The target is a plasmid stabilization protein from Flavobacteriales. The site spans an exposed strand and two neighboring helices, where acidic side chains mix with hydrophobic ones.

Target sequence: MGYKLQISEAADSDITHAIAYYEHIRKGLSIDFELCLEEGYADILRTPLGYQYRYEEVRVKFIRRFPFGIHYLVEGTDIYVLSVFHTSQNPKKWTNRLSSE

The binder is a nanobody, numbered sequentially along its chain. Every structure and binding outcome here is a computational estimate, and none has been measured.

Starting design: QVQLVESGGGSVQAGGSLRLSCAASGQIISRDAFGWFRQAPGKEREGVAALSDSSGIIYYADSVKGRFTVSLDNAKNTVYLQMNSLKPEDTALYYCAAVYSLLGRFRSPEAYEYWGQGTQVTVSA

Predicted complex (target, then binder):
Amino acid sequence: MGYKLQISEAADSDITHAIAYYEHIRKGLSIDFELCLEEGYADILRTPLGYQYRYEEVRVKFIRRFPFGIHYLVEGTDIYVLSVFHTSQNPKKWTNRLSSE
Amino acid sequence: QVQLVESGGGSVQAGGSLRLSCAASGQIISRDAFGWFRQAPGKEREGVAALSDSSGIIYYADSVKGRFTVSLDNAKNTVYLQMNSLKPEDTALYYCAAVYSLLGRFRSPEAYEYWGQGTQVTVSA
């Protein structure tokens, strides 16, 4: 019984923007962000159902050191990462992504 | 250094399937990330699918999700792209790419260090 973690196109864009932001602030800071994100993914893969619902069936895992949350759904053994948002971002962004297309 | 060679392209009718292969040689390590990109004439290269096997992470572009499957055979150092339910819009030159470790930016060509020469996929209506 193994879980697979799939990054959505929208979440990939979120990560790309965050990496660019932190690299601009201080060279090498984006590497620290990526490491904390990797820990977040590992935590989700270890206990996919262990984190709180934030909106509808979307769960959120907050990463260490950086004010970001990994927003994901679990369907069977598939984990779908919908977004990687700054903790103060508007919940309506999440609703738009759930409506698909 | 890493060398990537794509194969398996060809012509099919809409609704058909193709499996692309990307043979990797050189100093490949288990943490490498692999991606598939495509470029139609007059368009920019777009990321289609990617994986990082060591991290358990997979990426699919919205346009191919549910139709395409990316996989890696570590024993053969070969990355595959299974393309089902093909559409004329999938017609493009398909490239394989690789980089040491990647956790995001899967669709961004600048995130990848090594590239193949490409294999043509043509889907007729």
């Amino acid at each position: 019984m193994g879980y697979k973690l799939q990054i959505s196109e929208a979440a990939d864009s979120d990560i790309t923007h965050a990496i660019a932001y932190y690299e601009h602030i201080r060279k090498g800071l984006s590497i620290d962000f990526e490491l904390c994100l990797e820990e977040g993914y590992a935590d989700i893969l270890r206990t996919p159902l262990g984190y709180q619902y934030r909106y509808e069936e979307v769960r959120v895992k907050f990463i260490r050191r950086f004010p970001f949350g990994i927003h994901y759904l679990v369907e069977g053994t598939d984990i779908y990462v919908l977004s990687v948002f700054h903790t103060s971002q508007n919940p309506k962004k999440w609703t738009n992504r759930l409506s698909s297309e | 250094q890493v060398q990537l060679v794509e194969s398996g392209g060809g012509s099919v009718q809409a609704g058909g399937s193709l499996r692309l292969s990307c043979a990797a040689s050189g100093q490949i390590i288990s943490r490498d990330a692999f991606g598939w990109f495509r470029q139609a004439p007059g368009k920019e290269r777009e990321g289609v699918a990617a994986l990082s096997d060591s991290s358990g992470i997979i990426y699919y572009a919205d346009s191919v999700k549910g139709r395409f499957t990316v996989s890696l055979d570590n024993a053969k150092n070969t990355v595959y792209l299974q393309m089902n339910s093909l559409k004329p819009e999938d017609t493009a030159l398909y490239y394989c790419a690789a980089v040491y470790s990647l956790l995001g930016r899967f669709r961004s060509p600048e995130a990848y260090e090594y590239w193949g020469q490409g294999t043509q996929v043509t889907v007729s209506a």

## Mutant 1: positions 57, 58 and 104

Asparagine replaces Ile57 and tyrosine replaces Ile58 in the binder's CDR2, while leucine replaces Gly104 in CDR3. Ile57 rests on target Ile7 and Tyr41, Ile58 pairs its backbone with target Leu5 and Ile7, and Gly104 grazes target Asp12 and Ile15.

The mutant ranks far worse, with no reliable pose. Lost hydrophobic packing at 57 may contribute, but the three effects cannot be separated.

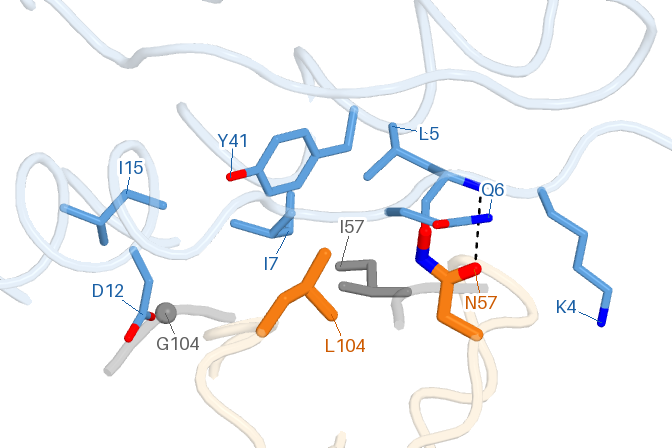
Asn57 and Leu104 near target Ile7, Ile15 and Tyr41, with old side chains gray, new ones orange and target residues blue. The close-ups each come from a single predicted structure, whose polar contacts are dashed; some don't hold up in repeat predictions, and the text doesn't count them.

## Mutant 2: positions 59, 106 and 107

This mutant has methionine in place of Tyr59, histidine in place of Phe106 and glutamine in place of Arg107. Tyr59 lies against target Ser8, Glu9 and Asp12. Both CDR3 residues hydrogen-bond to Asp12 through their backbones, and Arg107 adds a salt bridge there and a hydrogen bond to target Ser13.

The combination is predicted to be strongly deleterious. Met59 touches Ile7, Glu9 and Asp12, and both His106 and Gln107 hydrogen-bond to Asp12. These bonds apparently cannot offset what is lost.

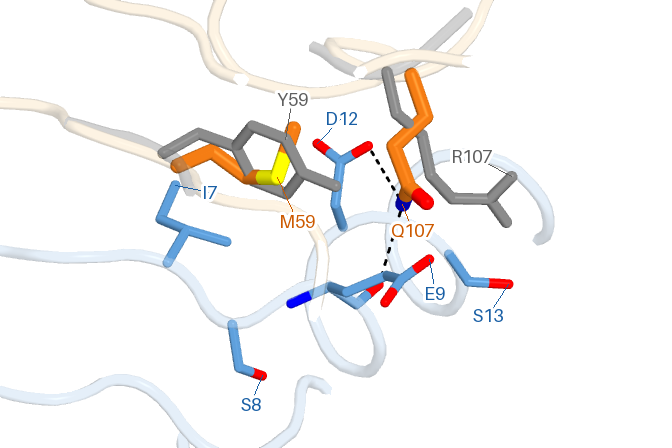
Met59 and Gln107 with target Glu9, Asp12 and Ser13.

## Mutant 3: position 106

Tyrosine takes the place of Phe106, which sits against target Asp12.

Predicted binding is much worse, and the complex cannot be modelled confidently. Only a hydroxyl is added, so the ring may occupy a snug spot that tolerates polar groups poorly.

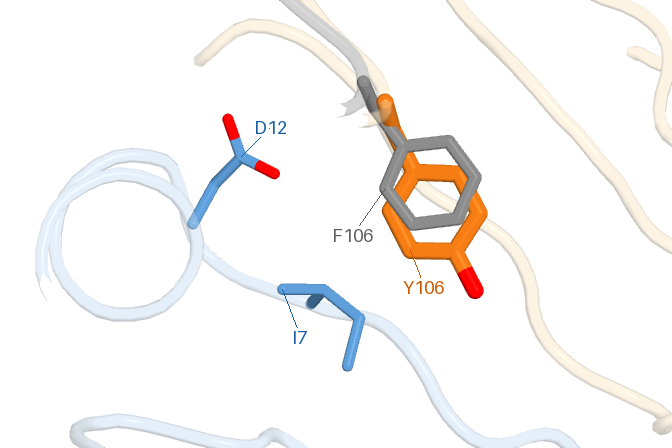
Tyrosine at 106 beside target Ile7 and Asp12.

## Mutant 4: position 59

Here tryptophan stands in place of Tyr59, over target Ser8, Glu9 and Asp12.

It underperforms badly in silico, without a dependable pose. The double ring may be too large for this spot between strand and helix.

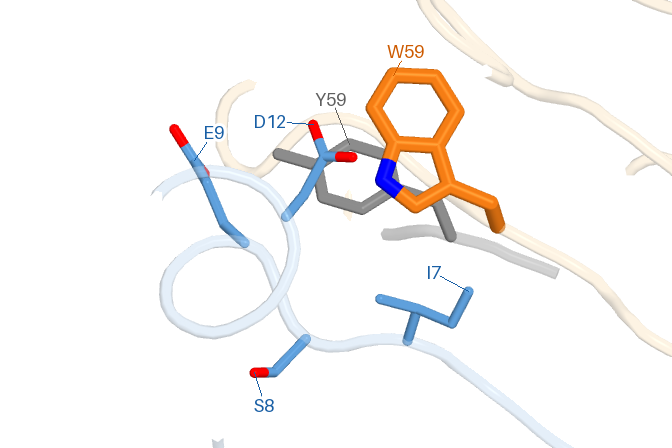
Tryptophan at 59 with target Ser8, Glu9 and Asp12.

## Mutant 5: position 103

Serine replaces CDR3's Leu103, which leans on target Glu34 and Glu38.

The substitution is expected to enhance affinity, making this the best design so far. Ser103 forms a backbone hydrogen bond to target Tyr41, although binder Arg31 loses its salt bridge with Glu38. A small polar residue probably suits these acidic surroundings and lets the loop resettle.

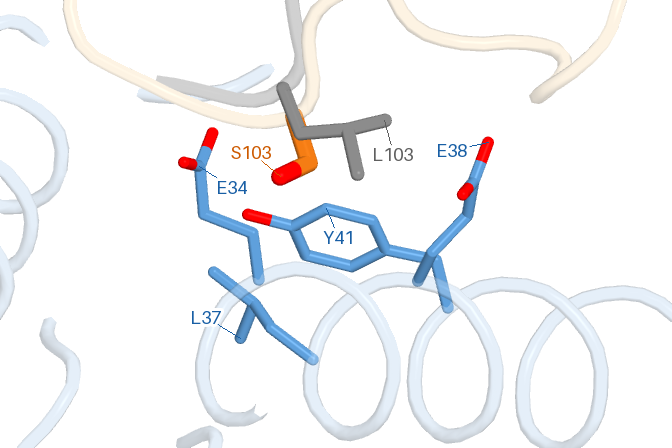
Serine at 103 near target Glu34, Glu38 and Tyr41.

## Mutant 6: position 59

Leucine goes in place of Tyr59, the ring covering target Ser8, Glu9 and Asp12.

This ranks far below the Ser103 design and yields no trustworthy pose. Hydrophobicity alone seems insufficient, perhaps because branched leucine lacks a flat face.

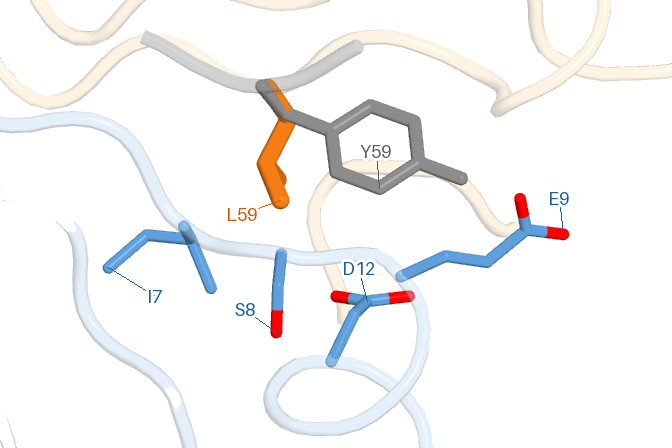
Leucine at 59 alongside target Ser8, Glu9 and Asp12.

## Mutant 7: position 59

Lysine in place of Tyr59 puts a positive charge where the ring meets target Glu9 and Asp12.

Affinity is expected to fall sharply, and the pose becomes uncertain. Complementary charge apparently cannot replace the ring's packing.

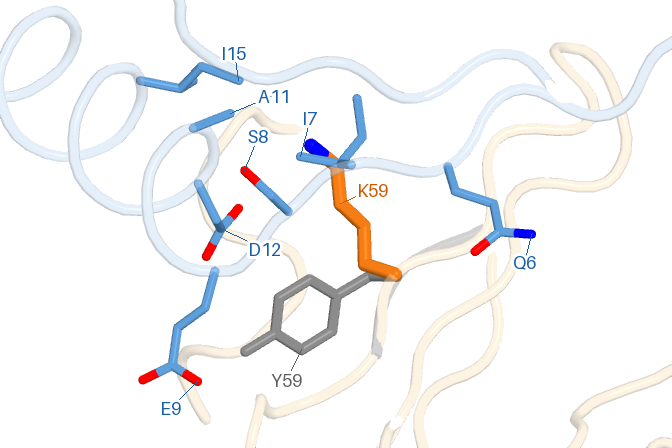
Lysine at 59, laid onto the earlier pose near target Glu9 and Asp12.

## Mutant 8: position 106

Tyrosine again replaces Phe106 beside target Asp12, now with Ser103 present.

The mutant ranks far worse and has no reliable pose. Seeing this in both backgrounds strengthens the inference that the hydroxyl fits poorly.

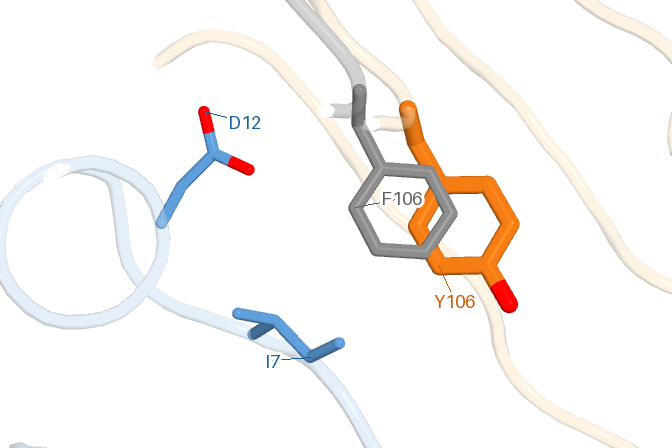
Tyrosine at 106 next to target Ile7 and Asp12.

## Mutant 9: positions 104, 105 and 107

Aspartate replaces Gly104, tyrosine replaces Arg105 and lysine replaces Arg107. Gly104 only brushes the target. Arg105 covers target Thr16 and Ile19, with a backbone bond to Asp12 and a salt bridge to Glu34. Arg107 forms a salt bridge with target Asp12 and bonds to Glu9's backbone.

Together they are predicted to be highly deleterious, leaving no credible pose. Adding an acid near target Asp12 could be costly, but no single substitution can be blamed.

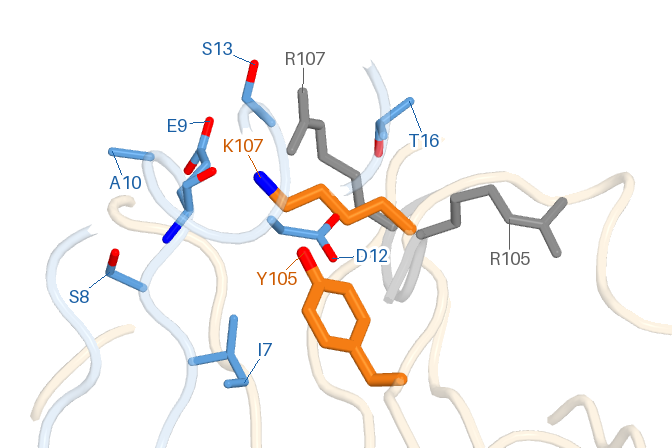
Tyr105 and Lys107, laid onto the earlier pose near target Glu9, Asp12 and Thr16.

## Mutant 10: position 107

Alanine in place of Arg107 removes the side chain that reaches target Asp12 and the Glu9 backbone.

The mutant is predicted to bind better and becomes the best design so far. Ala107 hydrogen-bonds to Asp12 through its backbone, and binder Ser103 now rests against target Tyr41. The salt bridge seems dispensable, and a short side chain may let the loop seat more comfortably.

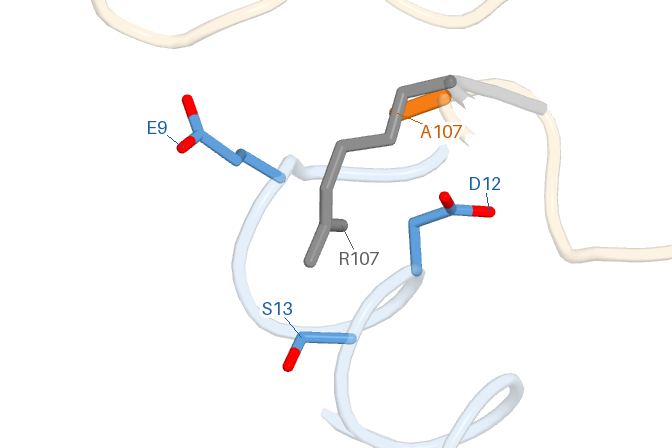
Alanine at 107 with target Glu9, Asp12 and Ser13.

## Mutant 11: positions 58, 100 and 104

Valine replaces Ile58, and threonines replace Tyr100 and Gly104. Ile58 pairs with the target strand and touches its Gln6, Tyr100 has no lasting contact, and Gly104 skims target Asp12 and Ile15.

This trio outperforms the Ala107 design in silico and is carried forward. Val58 keeps the same contacts, and Thr100 makes no steady ones. Thr104 hydrogen-bonds to target Glu34 through both backbone and side chain and touches Leu37, while binder Leu102 settles onto target Glu34, Leu35 and Glu38. Binder Ser103 releases Tyr41, and Arg105 loses its backbone bond to Asp12. The new grip around Glu34 is a plausible explanation, though no substitution is tested alone.

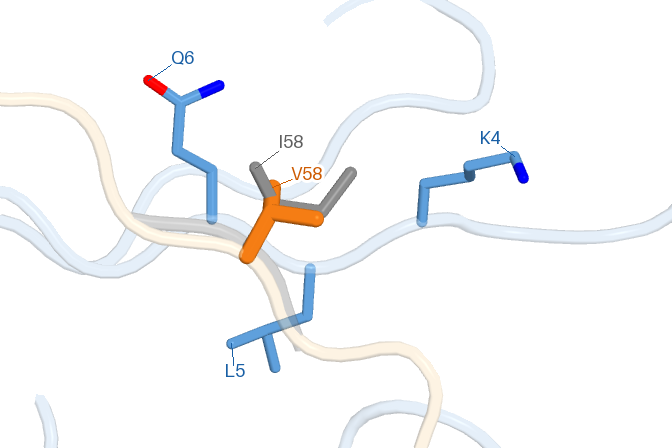
Valine at 58 beside target Lys4, Leu5 and Gln6.

## Mutant 12: position 59

Phenylalanine in place of Tyr59 removes the hydroxyl from the ring lying on target Ser8, Glu9 and Asp12.

The change is predicted to be neutral, so tyrosine stays. Phe59 touches the same residues, suggesting that the six-membered ring does the work.

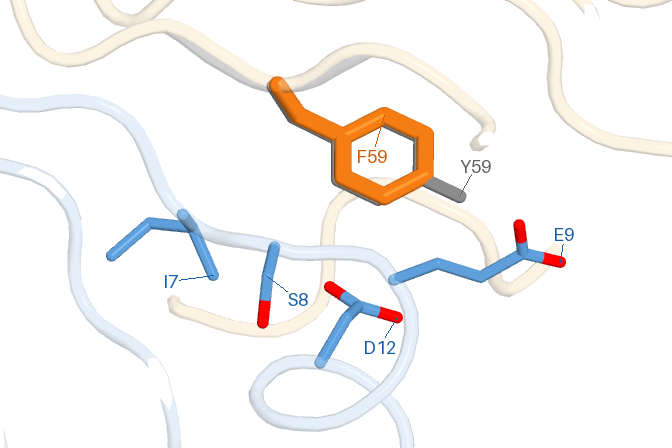
Phenylalanine at 59 against target Ser8, Glu9 and Asp12.

## Mutant 13: position 57

Glutamine replaces Ile57, which nestles among target Leu5, Ile7 and Tyr41.

The substitution is expected to reduce affinity greatly, and no convincing pose emerges. This hydrophobic patch probably disfavors an amide, consistent with the earlier mutant containing Asn57.

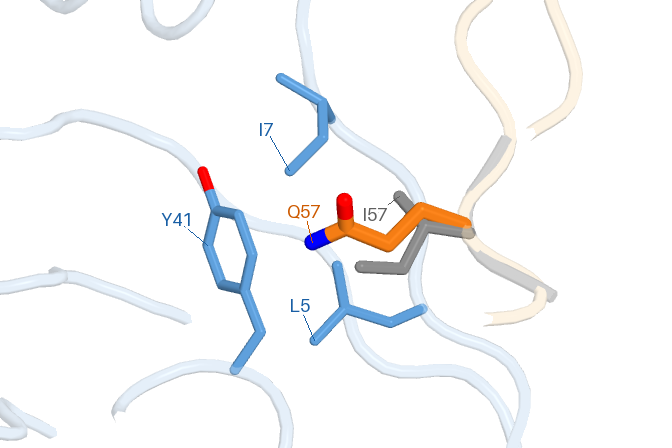
Glutamine at 57, laid onto the earlier pose by target Leu5, Ile7 and Tyr41.

## Mutant 14: position 103

Arginine goes in place of Ser103, which now only grazes target Glu34.

It ranks worse. Arg103 merely brushes Glu38, forming no salt bridge. Despite some gains elsewhere, binder Leu102 loses target Glu34 and Leu35, and binder Ser108 loses its hydrogen bond to target Thr16. The extra bulk may displace the loop.

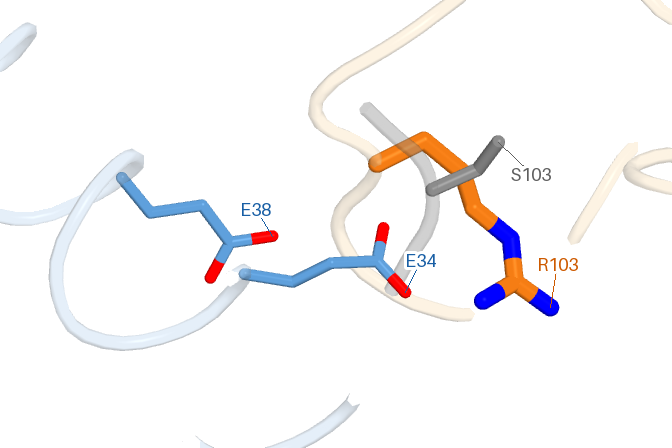
Arginine at 103 near target Glu34 and Glu38.

## Mutant 15: position 59

Glutamate takes the place of Tyr59, next to target Ser8, Glu9 and Asp12.

The mutant is predicted to bind far worse, with its pose unresolved. Losing the ring is the likely cost, perhaps compounded by repulsion from the two acids.

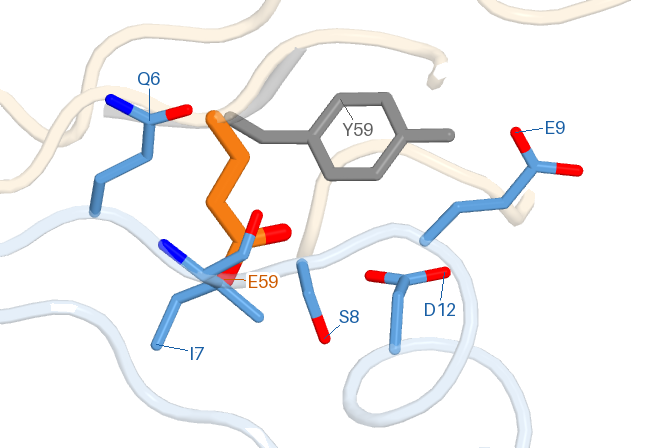
Glutamate at 59, laid onto the earlier pose beside target Glu9 and Asp12.

## Mutant 16: position 105

Glycine replaces Arg105, whose side chain stretches over target Thr16 and Ile19.

This underperforms by a wide margin in silico. Gly105 makes only glancing contacts. Binder Thr104 trades packing on target Glu34 for Ile15, and binder Leu102 slips off Glu34 and Leu35. Arginine's long chain probably both covers the helix and steadies the loop.

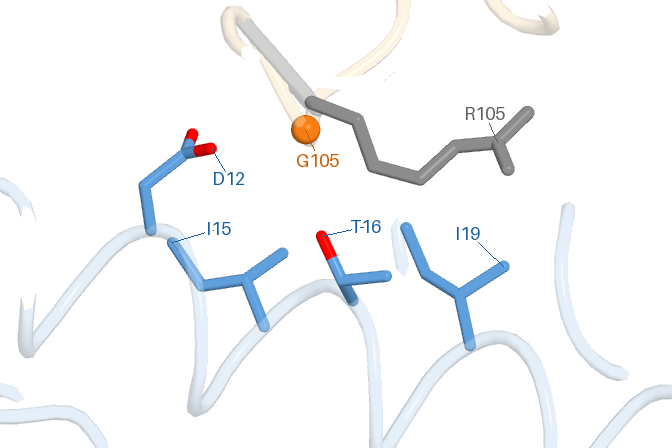
Glycine at 105 with target Asp12, Ile15, Thr16 and Ile19.

## What this target wants

Mutant 11 is the best design overall, carrying Val58, Thr100, Ser103, Thr104 and Ala107. It ranks far better than the start, with a confidently predicted interface.

Final design: QVQLVESGGGSVQAGGSLRLSCAASGQIISRDAFGWFRQAPGKEREGVAALSDSSGIVYYADSVKGRFTVSLDNAKNTVYLQMNSLKPEDTALYYCAAVTSLSTRFASPEAYEYWGQGTQVTVSA

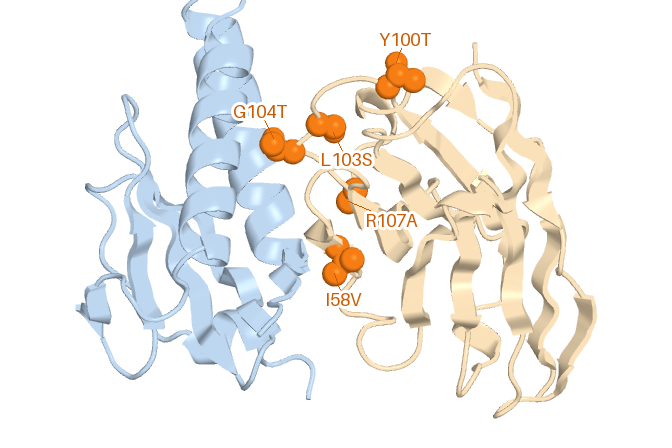
The final complex, with the target pale blue, the binder pale orange and side chains that differ from the start as orange spheres.

In CDR2, the predictions favor hydrophobic Ile57 against target Leu5, Ile7 and Tyr41, backbone strand pairing at 58, and tyrosine or phenylalanine at 59.

In CDR3, they favor small residues at 103 and 107, Arg105 across target Thr16 and Ile19, and Phe106 against target Ile7, with the backbones of 106 and 107 bonding to Asp12. Leu102 and Thr104 hold the region around target Glu34, though their individual contributions are untested.

The predictions argue against an amide at 57, tryptophan or nonaromatic residues at 59, glycine at 105 and tyrosine at 106. Although the site is acidic, added positive charge at 59 or 103 ranks worse, so close packing and backbone hydrogen bonds appear to matter more than matching charges.